# Tuning a nanobody against a bacterial DNA repair methyltransferase

The target is methylated-DNA--protein-cysteine methyltransferase from Bacteria; the sequence shown may be one domain of it.

Target sequence: MAKRGEPNFRTRAVALVREIPVGRVMGYGQVSSALGVPGAARQVGYAMAALPPDTDVPWQRVIHSDGTLATKGDPVRVVVQRGLLQREGVEFFGDRIDMARFGWVPPPPER

Starting nanobody, the first parent: DVQLVESGGGLVQPGGSLRLSCAASESIFGRNMMAWYRQGPGEQRELVAVITYNGEGFYADSVKGRFTISRDNAKNMVYLLMSNLRPEDTAVYYCNRDTKPPWGQGTQVTVSS

Nothing here was measured in a laboratory: the structures and the effects on binding are all computed predictions. Residues are numbered sequentially along each chain as shown, not by an antibody scheme.

## The second loop, beside Arg87

Trial 1 makes one mutation in the binder's second binding loop (CDR2), glycine 57 to tyrosine. Gly57 has no side chain to offer, but its backbone hydrogen-bonds to the target's Arg87, a helix residue.

Swapping in tyrosine 57 will, by prediction, leave the nanobody a weaker binder of the target. The new side chain cannot be placed with confidence, so no contact can be credited to it. A likely reason is bulk: a large ring now has to fit where there was none. The parent stays as it was.

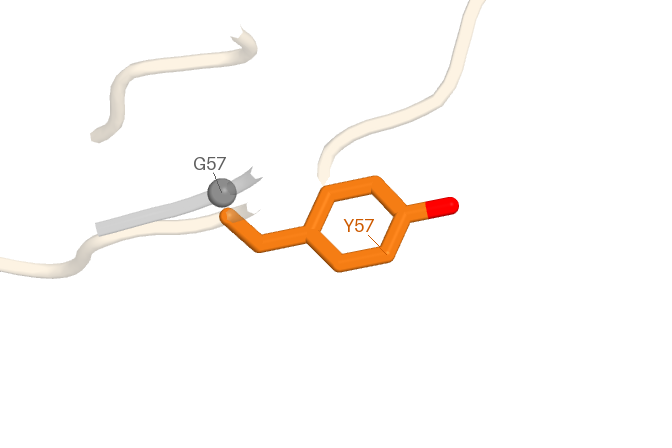
Glycine 57 to tyrosine, with the old residue in gray and the new side chain in orange; no target residue (blue) is close enough to be drawn. These views use one predicted model apiece and draw its polar contacts as dashes; only those that persist from model to model count as bonds in the text.

Trial 2 pairs two CDR2 mutations, valine 50 to methionine and glycine 57 to serine. Val50 packs against the target's Val76, Val79 and Val80, a greasy helical patch, while Gly57 again supplies its backbone hydrogen bond to Arg87.

Binding to the target, given both mutations, is predicted to drop, and by a large margin. Neither new side chain settles into a reliable position. Methionine is longer than valine and may not fit the same space, but the two changes come together, so the blame cannot be divided. The parent is kept.

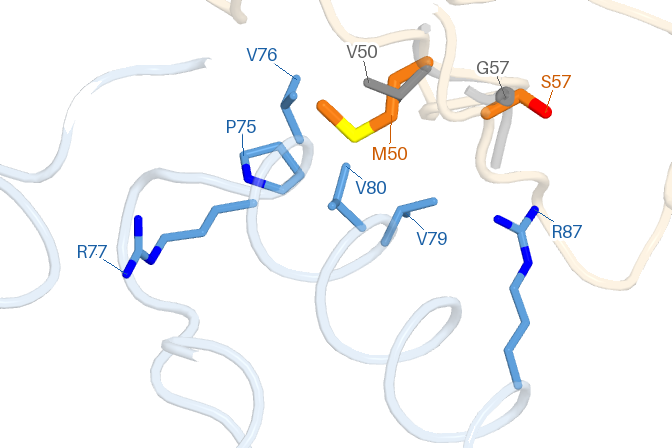
Valine 50 to methionine and glycine 57 to serine, laid onto the earlier design's pose, with the target's Pro75, Val76, Arg77, Val79, Val80 and Arg87.

## The first loop, around position 33

Trial 3 moves to the first binding loop (CDR1) with methionine 33 to tryptophan. Met33 is a flexible, greasy side chain resting on the target's Val76 and Val80.

Against the parent, methionine 33 to tryptophan likely wins on binding. Trp33 keeps both valines, adds packing on the target's Trp59, and uses its side chain to hydrogen-bond to the backbone of Pro53. The gain plausibly comes from a broad aromatic surface that also carries a polar group. This variant becomes the new parent.

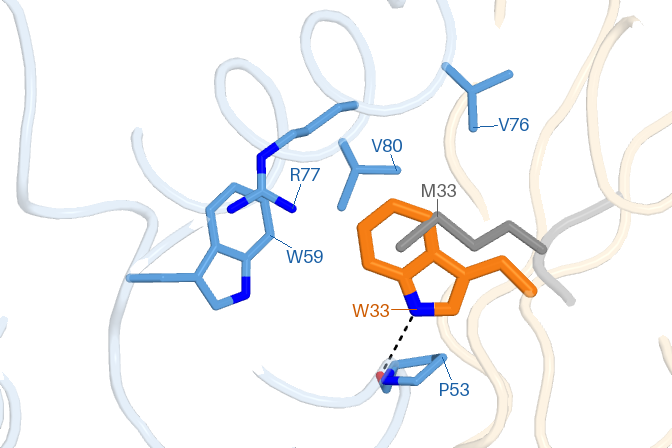
Methionine 33 to tryptophan, with the target's Pro53, Trp59, Val76, Arg77 and Val80.

Trial 4 changes two CDR1 residues, arginine 31 to tyrosine and tryptophan 33 to serine. Arg31 packs on the target's Asp54 and forms a salt bridge with it; Trp33 makes the contacts just described.

The double variant is predicted to lose affinity. Tyr31 finds no lasting partner on the target, and Ser33 only grazes Val76. The binder's Tyr53 does pick up packing on the target's Pro53. The likely cost is a lost charge pair plus a lost aromatic surface, in shares this trial cannot separate. The parent carries on unchanged.

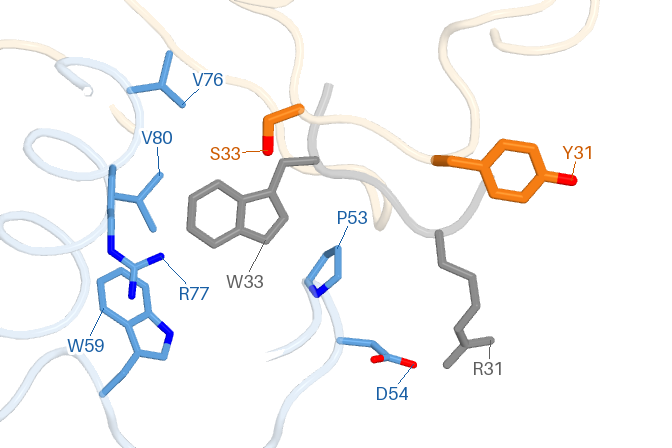
Arginine 31 to tyrosine and tryptophan 33 to serine, with the target's Pro53, Asp54, Trp59, Val76, Arg77 and Val80.

Trial 5 tests position 33 alone, tryptophan 33 to leucine. The residue being replaced touches Trp59, Val76 and Val80 and hydrogen-bonds to the backbone of Pro53.

The leucine variant should bind the target less tightly than the parent, according to the prediction. Leu33 still packs on Val76 and Val80, and the binder's Val50 now reaches Val79, but the contacts with Pro53 and Trp59 are gone. Leucine is greasy yet smaller and not aromatic, which probably explains the loss. The parent remains.

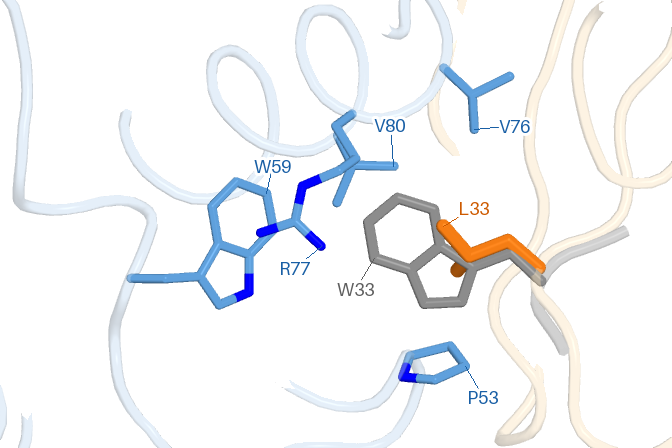
Tryptophan 33 to leucine, with the target's Pro53, Trp59, Val76, Arg77 and Val80.

## Position 58 and its neighbors

Trial 6 returns to CDR2 with phenylalanine 58 to valine. Phe58 lies over the target's Val80, Gly83, Leu84 and Arg87, along one helical stretch.

Swapping in valine 58 is predicted to leave an equally good binder of the target. Val58 gives up Arg87 but gains Val79. Around it, the binder's Trp33 trades Val76 for Arg77, Glu56 packs on Leu84, and Lys64 hydrogen-bonds to the target's Gln86. Valine is smaller but still greasy, and these new contacts may offset the lost bulk. With no gain, the parent stays.

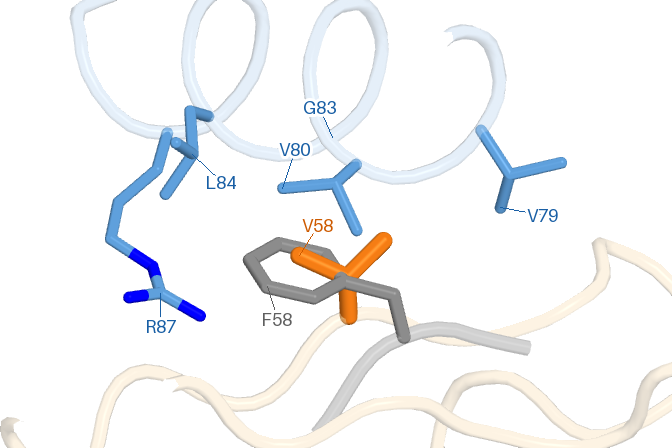
Phenylalanine 58 to valine, with the target's Val79, Val80, Gly83, Leu84 and Arg87.

Trial 7 revisits CDR1 with tryptophan 33 to tyrosine. At stake are the packing on Trp59, Val76 and Val80 and the side-chain hydrogen bond to the backbone of Pro53.

Binding to the target, given tyrosine 33, is expected to stay level. Tyr33 loses Trp59 and the hydrogen bond but packs on Pro53 as well as both valines, and the binder's Val50 gains Val79. Tyrosine is also aromatic, which may be why it holds up where leucine does not. The parent is retained.

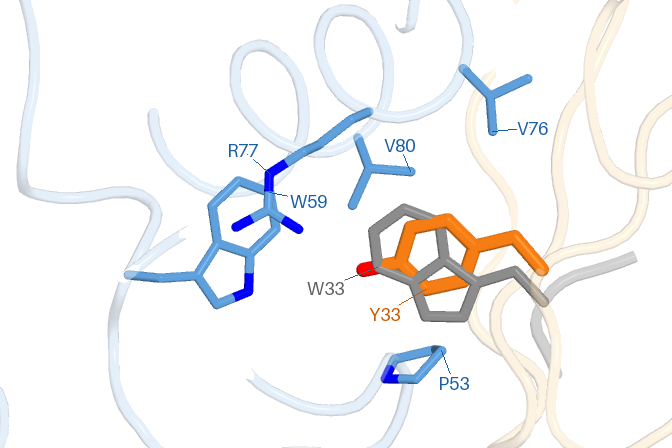
Tryptophan 33 to tyrosine, with the target's Pro53, Trp59, Val76, Arg77 and Val80.

Trial 8 puts a polar residue in CDR2, phenylalanine 58 to asparagine. The outgoing ring covers Val80, Gly83, Leu84 and Arg87 of the target.

Against the parent, phenylalanine 58 to asparagine likely ties on binding. Asn58 packs on Val79 and Val80 and hydrogen-bonds to Arg87. The binder's Trp33 adds Arg77, and its Lys64 hydrogen-bonds to Gln86 while sitting near the like-charged Arg82. The new polar contact perhaps makes up for the missing ring. The parent does not change.

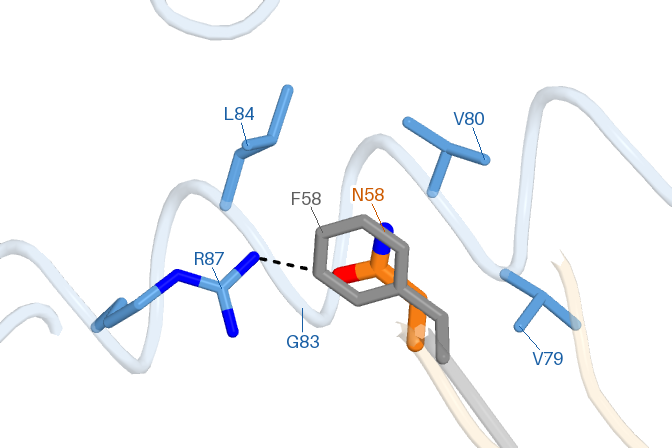
Phenylalanine 58 to asparagine, with the target's Val79, Val80, Gly83, Leu84 and Arg87.

Trial 9 combines valine 50 to isoleucine with phenylalanine 58 to leucine, both in CDR2. In this parent Val50 packs on Val76 and Val80, and Phe58 makes its usual four contacts.

The double variant is predicted to lose affinity. Ile50 touches Val76, Val79 and Val80, one more than before, while Leu58 keeps only Val80 and Gly83. The binder's Trp33 gains Arg77 and Glu56 gains packing on Arg87, but Leu47, a framework residue, lets go of Val76. Leucine's smaller surface may contribute, though the trial cannot isolate it. The parent holds.

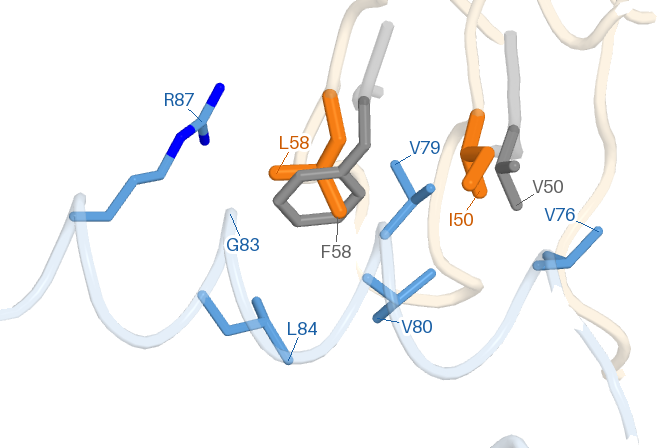
Valine 50 to isoleucine and phenylalanine 58 to leucine, with the target's Val76, Val79, Val80, Gly83, Leu84 and Arg87.

Trial 10 makes two more CDR2 mutations, glutamate 56 to aspartate and phenylalanine 58 to proline. Glu56 forms a salt bridge with the target's Arg87, and Phe58 packs on that same arginine, Val80, Gly83 and Leu84.

This double variant should, by prediction, bind the target less tightly than the parent. Asp56 keeps the salt bridge and packs on Leu84 and Arg87, so a lost charge pair is not the explanation. Pro58 touches only Val79 and Val80; its smaller, rigid side chain is a plausible weak point, not a proven one. Elsewhere, the binder's Trp33 gains Arg77 and its Asp98 comes near the like-charged Asp74. The parent stays in place.

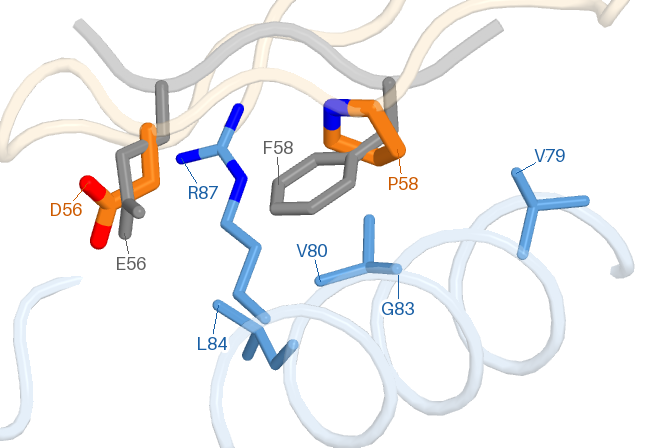
Glutamate 56 to aspartate and phenylalanine 58 to proline, with the target's Val79, Val80, Gly83, Leu84 and Arg87.

Trial 11 pairs phenylalanine 58 to leucine with tyrosine 59 to glutamate. Phe58 makes its four contacts, whereas neighboring Tyr59 merely brushes Val79.

Swapping in both residues is predicted to leave an equally good binder of the target. Leu58 retains Val80 and Gly83, Glu59 has no stable contact, and the binder's Glu56 gains Leu84. Since Tyr59 contributes little, changing it probably costs little. Leucine 58 also appears in Trial 9, so its presence alone need not cause a loss. The parent is unchanged.

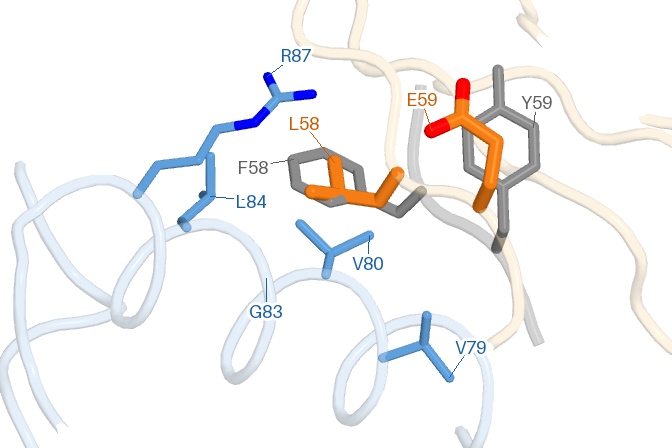
Phenylalanine 58 to leucine and tyrosine 59 to glutamate, with the target's Val79, Val80, Gly83, Leu84 and Arg87.

## From Arg87 to Asp74

Trial 12 joins glutamate 56 to isoleucine in CDR2 with aspartate 98 to glutamate in the third binding loop (CDR3). Glu56 holds its salt bridge with Arg87; Asp98 has no dependable contact.

Binding to the target, given this pair, is predicted to rise. Ile56 packs on Arg87 without the salt bridge, Gly57 loses its backbone hydrogen bond to Arg87, and Glu98 sits near the like-charged Asp74. These contacts do not explain the gain, and neither mutation can claim it alone. The pair is carried forward as the new parent.

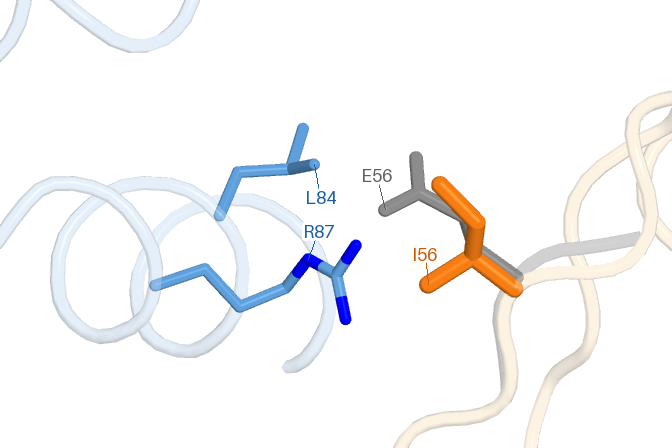
Glutamate 56 to isoleucine, from the variant that also carries aspartate 98 to glutamate, with the target's Leu84 and Arg87.

Trial 13 alters neighbors in CDR1, asparagine 32 to isoleucine and tryptophan 33 to tyrosine. Asn32 has only a glancing contact with Pro53, and Trp33 makes its packing contacts and hydrogen bond.

Against the parent, this pair likely loses on binding. Ile32 has no stable partner, and Tyr33 packs on Pro53, Val76 and Val80. The binder's Thr99 gains Pro75, while its Tyr37 loses Val76. Tyrosine 33 alone ties in Trial 7, but on an earlier parent, so suspicion falls on isoleucine 32 without settling there. The parent is kept.

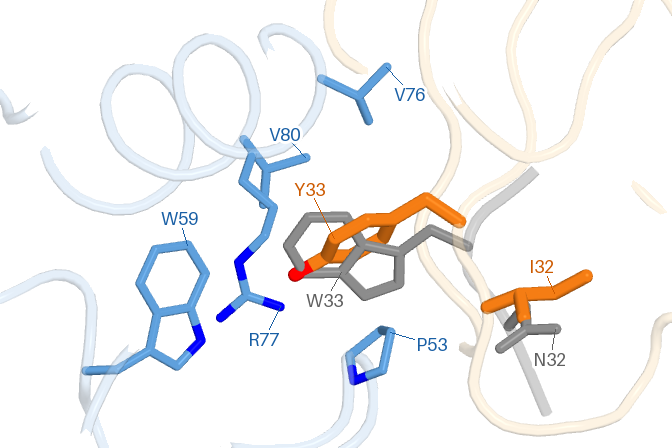
Asparagine 32 to isoleucine and tryptophan 33 to tyrosine, with the target's Pro53, Trp59, Val76, Arg77 and Val80.

Trial 14 tests CDR2 position 56 alone, isoleucine 56 to arginine. Ile56 packs on the target's Arg87.

The arginine variant is predicted to lose affinity. Arg56 still packs on Arg87, but the two positive charges now sit close together, and their repulsion is the likely reason. Nearby, the binder's Thr99 gains Pro75 and its Arg31 loses packing on Asp54. The parent goes on as before.

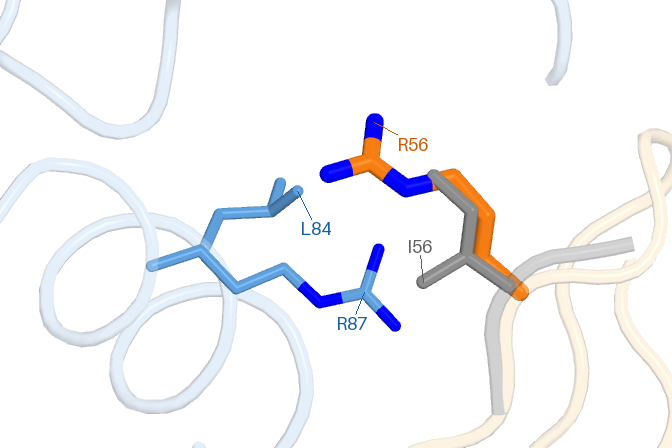
Isoleucine 56 to arginine, with the target's Leu84 and Arg87.

Trial 15 changes threonine 52 to methionine in CDR2. Thr52 is small and polar, and just skims Val80.

The methionine variant should, by prediction, bind the target more tightly than the parent. Met52 packs on Val80 and Leu84, and the binder's Thr99 now hydrogen-bonds to Asp74 through both its backbone and its side chain. A longer, greasier side chain meeting greasy residues is the likely source of the gain. It becomes the new parent.

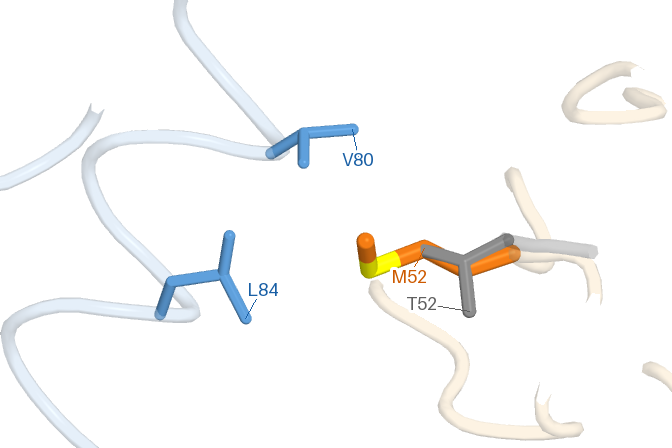
Threonine 52 to methionine, with the target's Val80 and Leu84.

## The loops revisited

Trial 16 makes two CDR1 mutations, arginine 31 to glycine and tryptophan 33 to phenylalanine. Arg31 packs on Asp54 and pairs with its charge. Trp33 now packs on Pro53, Trp59, Val76, Arg77 and Val80, besides its hydrogen bond to the Pro53 backbone.

Swapping in this pair is predicted to leave a weaker binder of the target. Gly31 makes only faint contact with Pro53 and Asp54. Phe33 keeps all the packing except Arg77 but cannot make the hydrogen bond. The binder's Thr99 gains Pro75. Losing the charge pair probably matters, though the two mutations remain entangled. The parent stands.

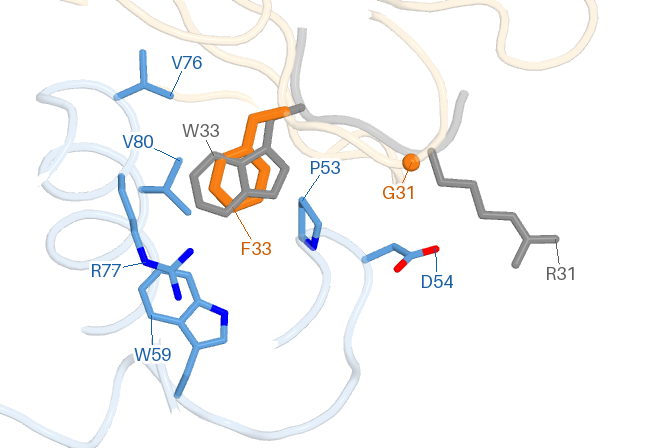
Arginine 31 to glycine and tryptophan 33 to phenylalanine, with the target's Pro53, Asp54, Trp59, Val76, Arg77 and Val80.

Trial 17 repeats phenylalanine 58 to asparagine in CDR2, this time on the current parent. Phe58 still packs on Val80, Gly83, Leu84 and Arg87.

Binding to the target, given asparagine 58, is expected to drop. Asn58 again packs on Val79 and Val80 and hydrogen-bonds to Arg87. The binder's Ile56 gains Leu84, Gly57 regains its backbone bond to Arg87, and Lys64 nears Arg82, but Thr99 loses both hydrogen bonds to Asp74. That loss may explain why a tie in Trial 8 is a deficit here. The parent is retained.

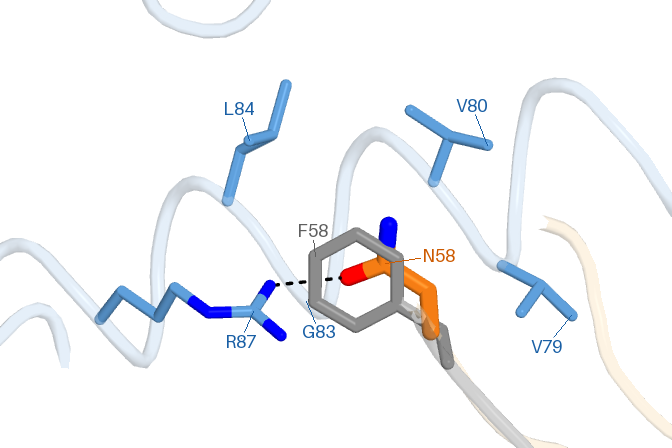
Phenylalanine 58 to asparagine on the later parent, with the target's Val79, Val80, Gly83, Leu84 and Arg87.

Trial 18 changes proline 101 to aspartate in CDR3. Pro101 has no stable contact with the target.

Against the parent, proline 101 to aspartate likely ties on binding. Asp101 makes no stable contact either, so there is little here to win or lose. The parent does not move.

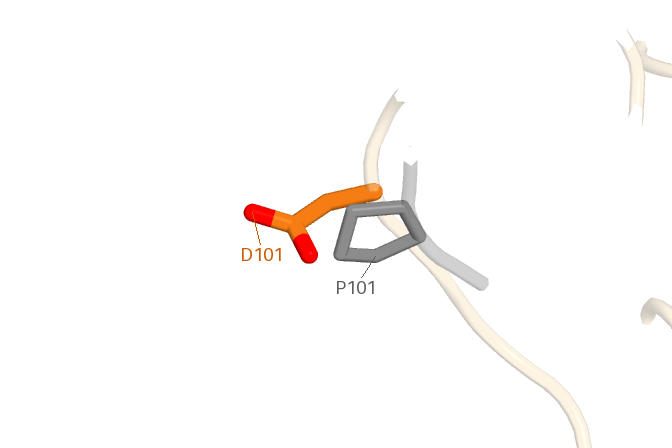
Proline 101 to aspartate; no target residue is close enough to be drawn.

Trial 19 trims CDR2 with valine 50 to alanine. Val50 packs on Val76 and Val80.

The alanine variant is predicted to lose affinity. Ala50 barely meets the same two valines, and its smaller greasy surface is the likely reason. The parent is kept.

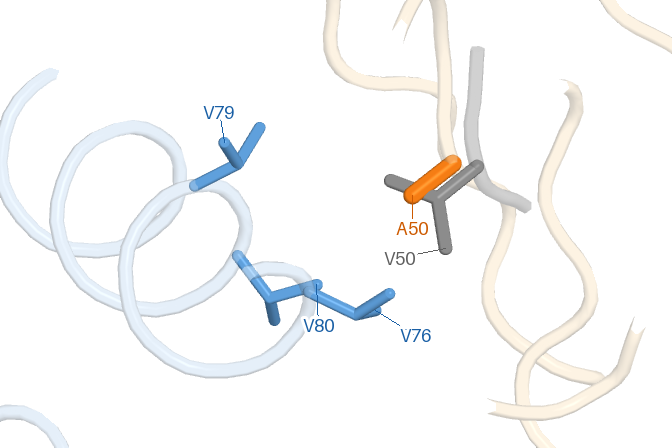
Valine 50 to alanine, with the target's Val76, Val79 and Val80.

## The final design

The parent from Trial 15 stands as the overall best. It carries tryptophan 33, methionine 52, isoleucine 56 and glutamate 98, and is predicted to bind far better than the starting design.

Final design: DVQLVESGGGLVQPGGSLRLSCAASESIFGRNWMAWYRQGPGEQRELVAVIMYNGIGFYADSVKGRFTISRDNAKNMVYLLMSNLRPEDTAVYYCNRETKPPWGQGTQVTVSS

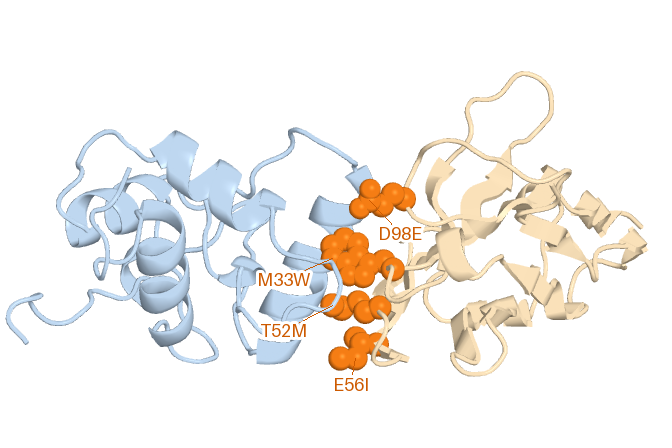
The whole final complex, with the target in pale blue, the binder in pale orange, and the side chains that differ from the start as orange spheres.

## What this target wants from a binder

The predictions favor a greasy, well-fitted center flanked by selective polar contacts.

At binder position 33, they favor a large aromatic residue over the target's Val76 and Val80, within reach of Pro53 and Trp59. Tryptophan is the safest choice; tyrosine ties once, and leucine falls short. At position 31, arginine suits Asp54, although both replacements were tested alongside changes at 33.

Position 50 favors valine. Alanine is too small, and the larger methionine and isoleucine appear only in losing pairs. Position 52 favors a long, greasy side chain such as methionine, against Val80 and Leu84.

At position 58, phenylalanine is never beaten. Valine ties, asparagine ties and later loses, and leucine's result varies with its partner mutation. Position 56 accepts isoleucine against Arg87, but a positive charge there is best avoided. The benefit of isoleucine 56 remains tied to glutamate 98, whose closeness to Asp74 is no obvious advantage.

Gly57 is best left alone, since tyrosine loses there and serine appears only in a pair that loses badly. Thr99 is worth preserving for its hydrogen bonds to Asp74, though it was never mutated itself. Position 101 seems free to vary, at least to aspartate.